# Substitutions in a minibinder against YciE

A glutamate at the very end of the target's chain marked one edge of the site, which also took in neighbouring glutamates, an acidic loop and a lysine-bearing stretch of helix and loop. The target was the ferritin-like metal-binding protein YciE from Algoriphagus, and the binder was a 65-residue helical miniprotein. All structures and outcomes here were computed, so they are plausible predictions that no measurement has checked.

Target sequence: MATQSKSKDSKFKELFIDELKDIYWAEKHLVKALPKMSKGATSKKLADAIDKHLEETKEQIKRIEDVFEILGMKAQAKKCEAMDGLVKEAESILEDTEAETMVRDAGIIIASQKVEHYEIASYGTLVAFAKKMGMGDIADLLSKTLEEEKKTDVSLTKLAESEINEEAAAE

Starting binder: QLSPRDRRLKAEMLELRRKVYRLFRERGETKRERRMLKRAVRLVLQGRFAEAVRGAKRLIRVILQ

Co-folded model of the target and the binder:
Amino acid sequence: MATQSKSKDSKFKELFIDELKDIYWAEKHLVKALPKMSKGATSKKLADAIDKHLEETKEQIKRIEDVFEILGMKAQAKKCEAMDGLVKEAESILEDTEAETMVRDAGIIIASQKVEHYEIASYGTLVAFAKKMGMGDIADLLSKTLEEEKKTDVSLTKLAESEINEEAAAE
Amino acid sequence: QLSPRDRRLKAEMLELRRKVYRLFRERGETKRERRMLKRAVRLVLQGRFAEAVRGAKRLIRVILQ
Repeated sequence: MATQSKSKDSKFKELFIDELKDIYWAEKHLVKALPKMSKGATSKKLADAIDKHLEETKEQIKRIEDVFEILGMKAQAKKCEAMDGLVKEAESILEDTEAETMVRDAGIIIASQKVEHYEIASYGTLVAFAKKMGMGDIADLLSKTLEEEKKTDVSLTKLAESEINEEAAAE
Repeated sequence: QLSPRDRRLKAEMLELRRKVYRLFRERGETKRERRMLKRAVRLVLQGRFAEAVRGAKRLIRVILQ
């Protein structure tokens, strides 16, 4: 019988929308935190990577608003406890390390990669949900963000392994 | 434990490296300059602090030329 399938689709869409509201809040919160992390970076390459990601995050917020518009909904944010905690951890790194050290930069990368992996998991899930519900336009928008987050994560790993971690170890 | 002399040399190297970071932040860096910094950092990791200090001073001259 199809009755249980219709109920699951309705609750499934509710789950999708709830997670969309969650990541919307997360992105808006992250945008506020990224300038401080960039200012705290000693490595120009790291500061530039964070600044580039800040501009991407602003565009990613717009994409989420476009997703809400496609759904016929007013954009709404729901507090993301995970991102709130991740941002607090990033702030603690800045408080607990010395300015102009590569130990601080290594810590900023720890915090940044935790954020990226949270976003990769979130957007990966949202893309898969959108595809299952036949929402191809939404899946395409969210896939673009997912790829940007993956590229940022790879770039941070390369910077850490090629320069920052070795220099932090010398301190 | 580092000797008093080695402690002073390591502290001097770290201060020179801060100056290099500020210069890189202001001006960018070349591949040569990055390689010179990397060598000086590796000398620190090997405990070769006097050599690291000389390398960092040479690097600053290259940046400012």

The binder's first helix ran from the target's terminal E171, past the acidic loop at E98 and E100, to the region around A41. Its second helix lay along target residues E163 to A170. Each design was made from the best design so far and compared with it. Residues below belong to the binder unless assigned to the target.

## L14→Y and V44→F

For L14→Y with V44→F, predicted binding was lower. L14 in the first helix had rested against target E171, and V44 in the second against target A170. The variant had no reliable placement. The aromatic rings may have crowded the end of the target's chain, but their effects could not be separated, and the starting design was kept.

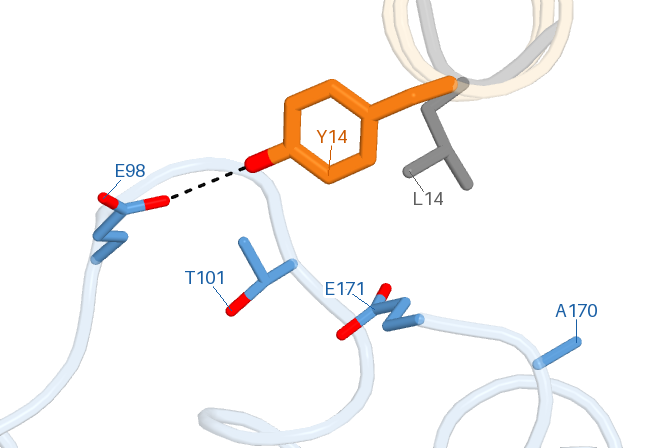
L14→Y, with the old side chain in gray, the new one in orange, and target E98, T101, A170 and E171 in blue. Only one of the repeated predictions is pictured each time, with dashes for its possible hydrogen bonds; only those that persist from model to model count as bonds in the text.

## R32→E

Once R32→E was made, the modelled interaction stayed about as strong as before. Neither side chain at this second-helix position made lasting contact with the target, which may explain why reversing the charge mattered so little. Y21 picked up a contact with target S43, but the substitution was not kept.

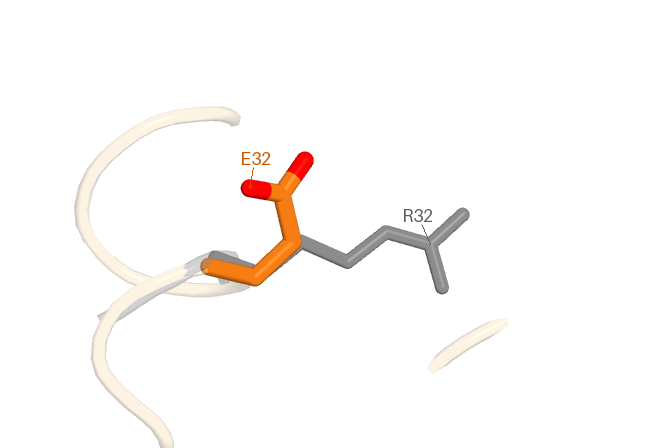
R32→E, with no target residue near enough to draw.

## R17→Q, R25→K, R34→E and L45→R

Together, R17→Q, R25→K, R34→E and L45→R pushed predicted binding sharply downward. R17 had formed a salt bridge with target E171, and R25 a hydrogen bond to the backbone of target A41. R34 had paired with target E163 and E167, while L45 covered target E166, A169 and A170. No dependable complex emerged. A glutamate at position 34 would probably repel the arginine's former partners, though any of the four changes could have contributed.

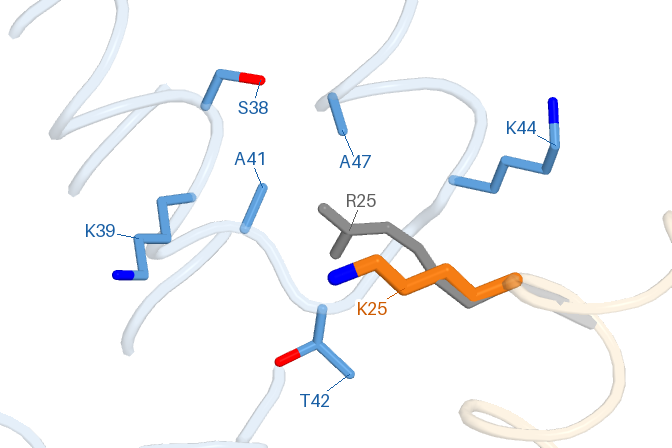
R25→K, overlaid on the earlier pose beside target S38, A41, T42 and K44.

## A40→V

The A40→V form of the binder was predicted to grip the target far more tightly, and it became the best design so far. Neither alanine nor valine at this second-helix position touched the target consistently. Elsewhere, R17 gained a hydrogen bond to the backbone of target A170, and R18 gained one to that of target A99. The larger side chain may have adjusted the packing between the binder's helices, but direct contacts did not explain the gain.

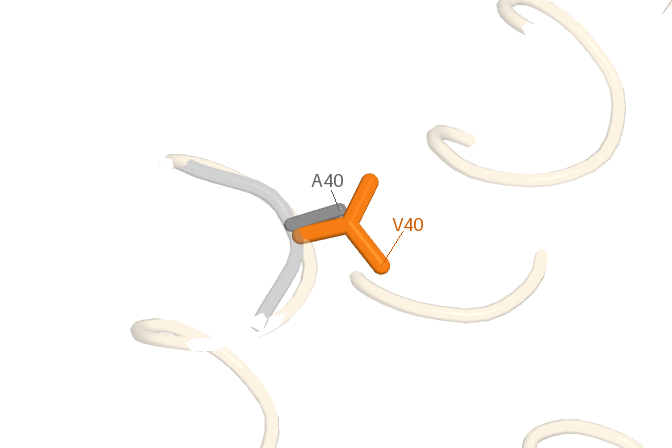
A40→V, with no target residue within drawing range.

## R22→T

For R22→T, computed binding was lower. R22 in the first helix had lain against target E100 and formed a salt bridge with it, whereas the short, neutral threonine made no stable contact. R18 also lost its hydrogen bond to target A99 and its packing against target E100, and R25 lost a bond to the backbone of target S38. The salt bridge may therefore have steadied the neighbouring arginines too.

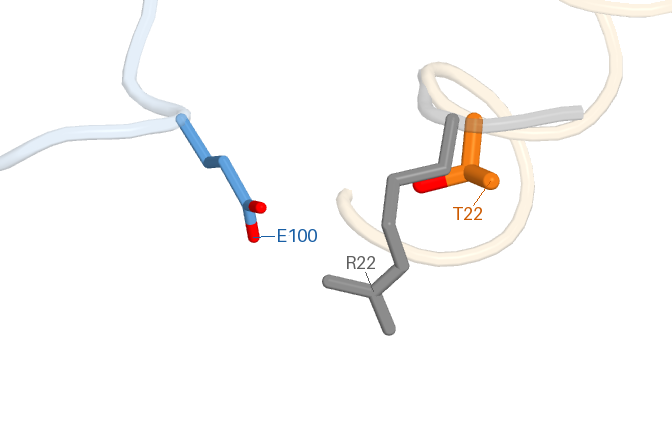
R22→T beside target E100.

## Y21→R, R25→Y, R34→T and V44→F

Once Y21→R, R25→Y, R34→T and V44→F were made, the predicted interaction was severely undermined. Y21 in the first helix had nestled against target T42 and M102 while hydrogen bonding to target E167, a double role suited to a ring with a hydroxyl. The design also replaced the arginines that bound the target's S38 and A41 backbone and its E163 and E167 side chains, and added bulk by target A170. The binder could not be placed with confidence, and no single cause was isolated.

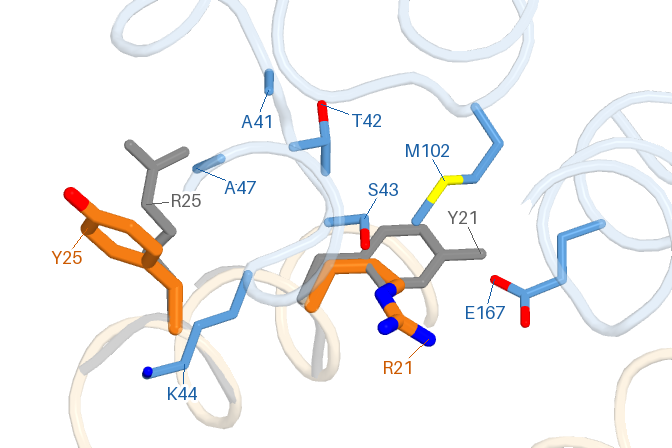
Y21→R and R25→Y, overlaid on the earlier pose near target A41, T42, M102 and E167.

## L14→V, R17→L, K38→L and L45→Y

Basically, L14→V, R17→L, K38→L and L45→Y drove expected binding steeply downward. R17 had bonded to the backbone of target E167 and A170 and paired with target E171, and K38 in the second helix had bonded to the backbone of target S162. Leucine side chains can make none of these bonds. Reshaping the packing residues at 14 and 45 may have added to the loss, but the variant's pose was too uncertain to tell.

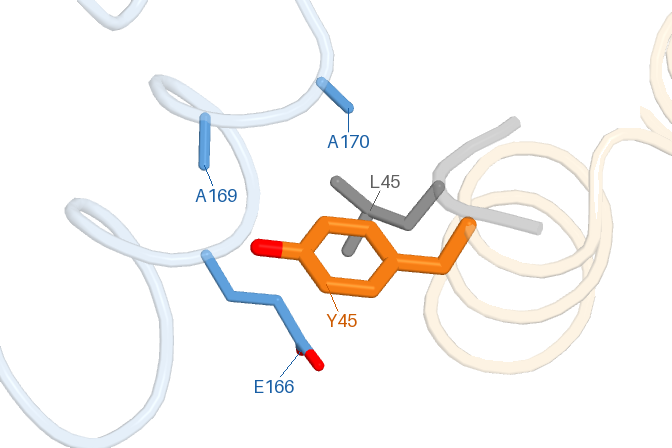
L45→Y, overlaid on the earlier pose beside target E166, A169 and A170.

## R25→E

The R25→E form was modelled as gripping the target far less tightly. R25 had hydrogen bonded to the backbone of target S38 and A41, where a helix gives way to a loop, and this change alone left the binder without a convincing placement. Carbonyl oxygens at the end of a helix favor a positive hydrogen-bond donor, so glutamate probably failed on both charge and bonding.

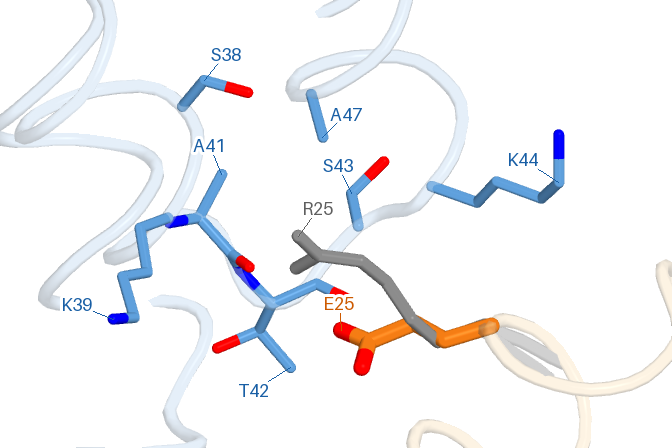
R25→E, overlaid on the earlier pose near target S38, K39, A41 and K44.

## F24→Y and L45→M

For F24→Y with L45→M, predicted binding was lower. Either ring at position 24 in the first helix only grazed target K44. Methionine kept leucine's contacts with target A169 and A170 but not with target E166, whose salt bridge passed from R42 to K38. The branched leucine may have fitted this spot better, although neither substitution was tried alone.

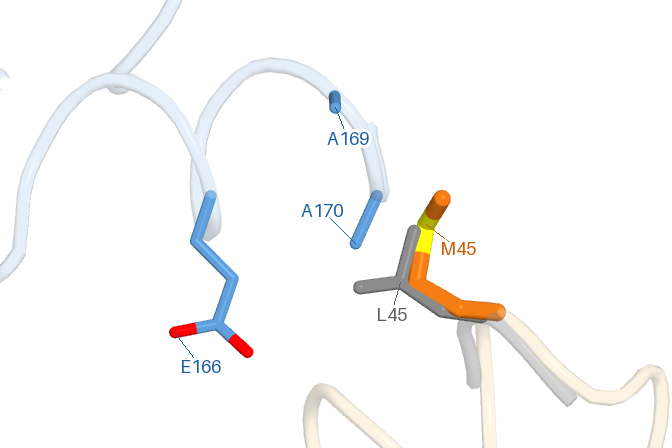
L45→M beside target E166, A169 and A170.

## L14→K, Y21→E, E29→S and V44→K

Once L14→K, Y21→E, E29→S and V44→K were made, the computed interaction was greatly weakened. Charges replaced the side chains that had packed against target E171, T42, M102 and A170, and the binder's loop lost the glutamate that had paired with target K45. No trustworthy pose remained. An acid at position 21, facing target E167, was one plausible cause among several.

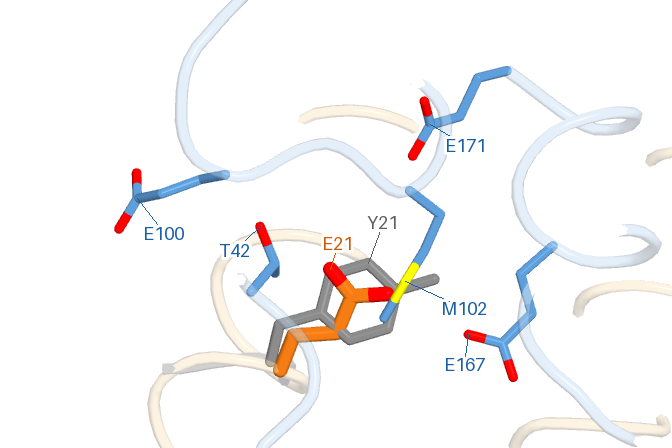
Y21→E, overlaid on the earlier pose among target T42, E100, M102 and E167.

## L14→E

On its own, L14→E pushed predicted binding downward. Leucine had packed against target E171, but glutamate hardly reached it, and R18 lost its hydrogen bond to the backbone of target E100. Repulsion from the acidic end of the target's chain was a likely reason.

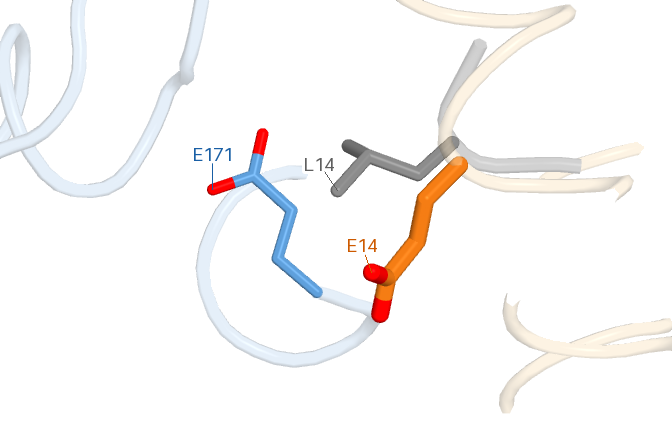
L14→E beside target E171.

## M13→V, R18→K, F24→V and L37→H

The form carrying M13→V, R18→K, F24→V and L37→H was predicted to hold the target more tightly, and it became the best design so far. K18 kept the salt bridge to target E98 and the packing against target E100, but lacked arginine's backbone hydrogen bonds. Position 13 still had no lasting contact, while positions 24 and 37 still only brushed target K44 and E167, respectively.

R34 was no longer near the like charge of target K45, but E29 lost its salt bridge to that lysine and K38 its bond to target S162. These mixed changes did not clearly explain the gain, and all four substitutions went forward together.

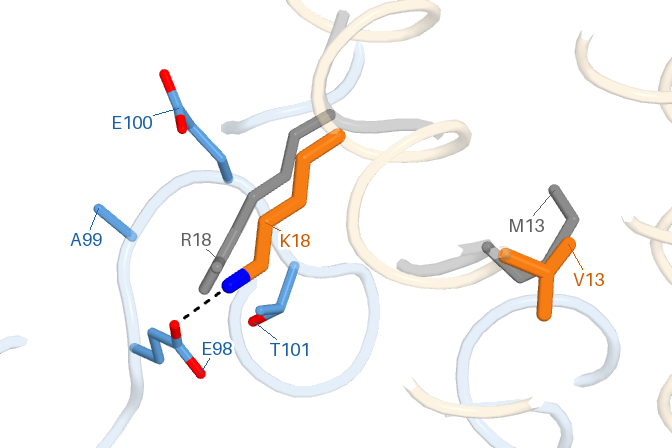
R18→K and M13→V, with target E98, A99, E100 and T101.

## K18→R and R32→E

For K18→R with R32→E, modelled binding was higher, making this the best design so far. The restored arginine kept lysine's contacts and also packed against target E98, perhaps helped by its broad guanidinium group. E32 again had no lasting contact. Its earlier neutral result pointed toward R18 as the source of the gain, but that comparison had been made in a different sequence.

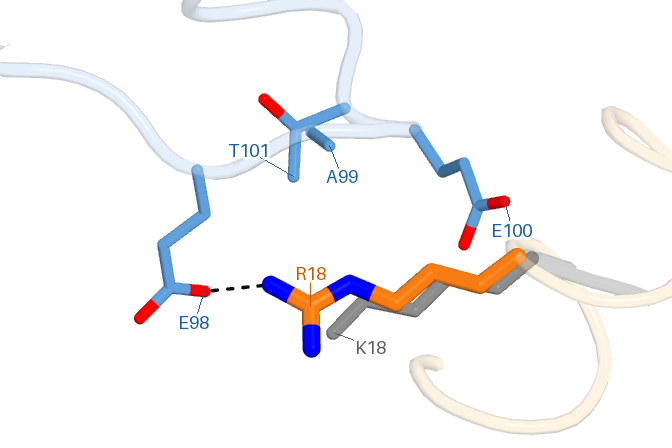
K18→R beside target E98, A99, E100 and T101.

## L14→F, V24→Y, V41→A and L45→M

Once L14→F, V24→Y, V41→A and L45→M were made, the expected interaction was badly undermined. F14 touched target E98 and T101 as well as E171, R18 and R25 each added a contact, and position 24 still only skimmed target K44. On the second helix, however, A41 gave up valine's packing against target E166 and E167, M45 missed target E166, and R42 lost its salt bridge to it. The losses around that glutamate may have outweighed the gains along the first helix.

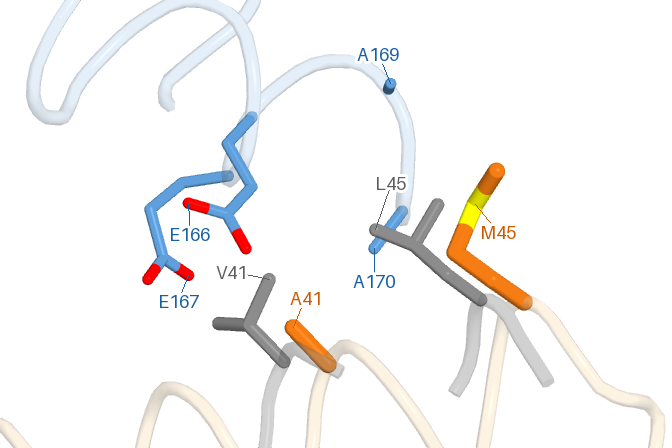
L45→M and V41→A beside target E166, E167, A169 and A170.

## R18→N and R42→N

Together, R18→N and R42→N sent predicted binding far downward. Each helix gave up a salt-bridging arginine, R18 having paired with target E98 and R42 with target E166, and the binder's position became uncertain. Asparagine probably lacked the reach and charge to stand in, though the cost of each change was unknown.

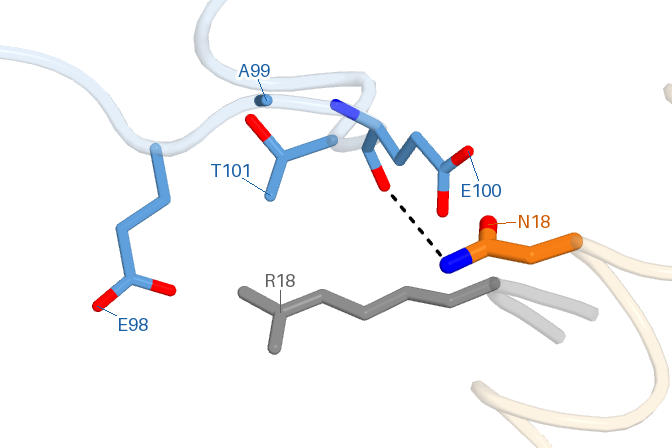
R18→N with target E98, A99, E100 and T101.

## R18→D

The R18→D form was computed to grip the target far less tightly. Arginine had lain against target E98 and E100, whereas the variant adopted a different pose in which aspartate only grazed target K13. The acidic loop probably repelled the new negative charge.

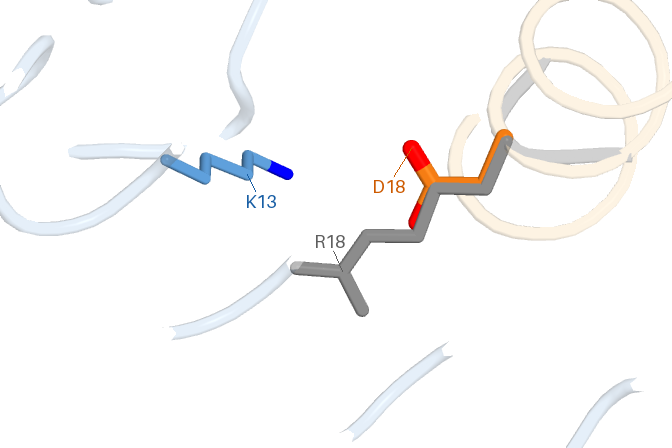
R18→D near target K13, with the old binder overlaid on the new pose.

## R25→D and R42→H

For R25→D with R42→H, predicted binding was much lower. D25 lost the backbone bonds to target S38 and A41 and made only glancing contact with target T42 and K44. H42 replaced the salt bridge to target E166 with a hydrogen bond and packing. E26 gained a backbone hydrogen bond with target K44, and E29 no longer sat near the like charge of target E163, but these did not appear to compensate. The result with R25→E suggested that the acid at position 25 was a major cause.

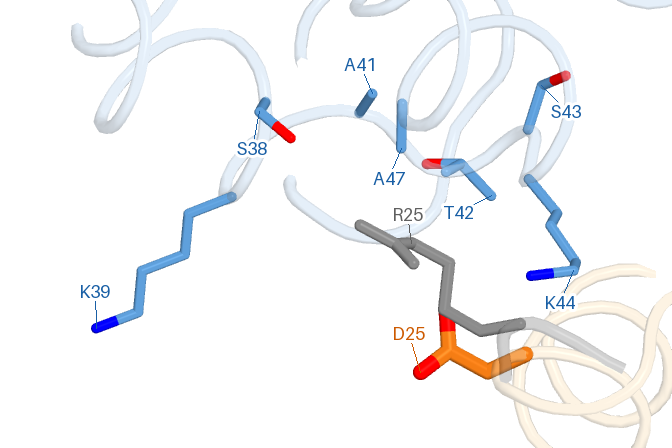
R25→D near target S38, A41, T42 and K44.

## The best design overall

The best design came from the K18→R and R32→E step and was predicted to bind far better than the start, with a confidently modelled interface. It carried M13→V, F24→V, R32→E, L37→H and A40→V, all at positions with little or no target contact.

Final binder: QLSPRDRRLKAEVLELRRKVYRLVRERGETKEERRMHKRVVRLVLQGRFAEAVRGAKRLIRVILQ

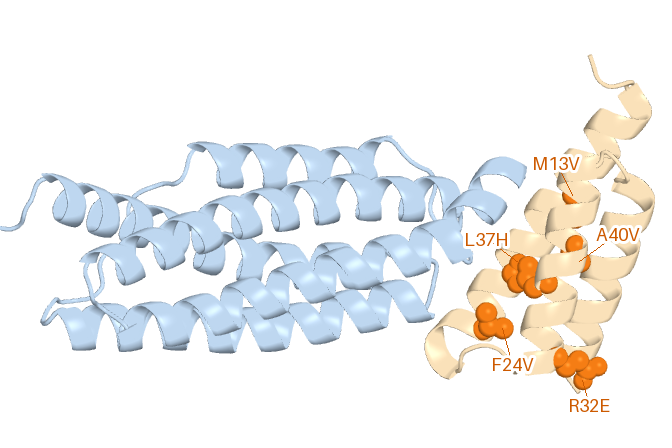
The final complex, with the target in pale blue, the binder in pale orange, and side chains that differ from the start as orange spheres.

## What this target wanted from a binder

The predictions favored long, positive side chains facing the target's glutamates: R17 at target E171, R18 at target E98, R22 at target E100, R34 at target E163 and E167, and R42 at target E166. They also favored R25 as a donor to the backbone of target S38 and A41. Single substitutions supported positions 18, 22 and 25, and lysine was tolerated at 18 in one combination. The case for the others rested on contacts and combined changes.

For packing, the predictions favored Y21 against target T42 and M102, leucine at 14, and the aliphatic V41, V44 and L45 along the target's final helix. Away from the contact surface, valine at 40 gave the only large predicted gain from a single substitution.

The clearest things to avoid were acids at 14, 18 or 25 and a short, neutral side chain at 22. Designs with phenylalanine or lysine at 44, alanine at 41, or any tested replacement of Y21 or L45 also had weaker predicted binding, though always in company with other substitutions.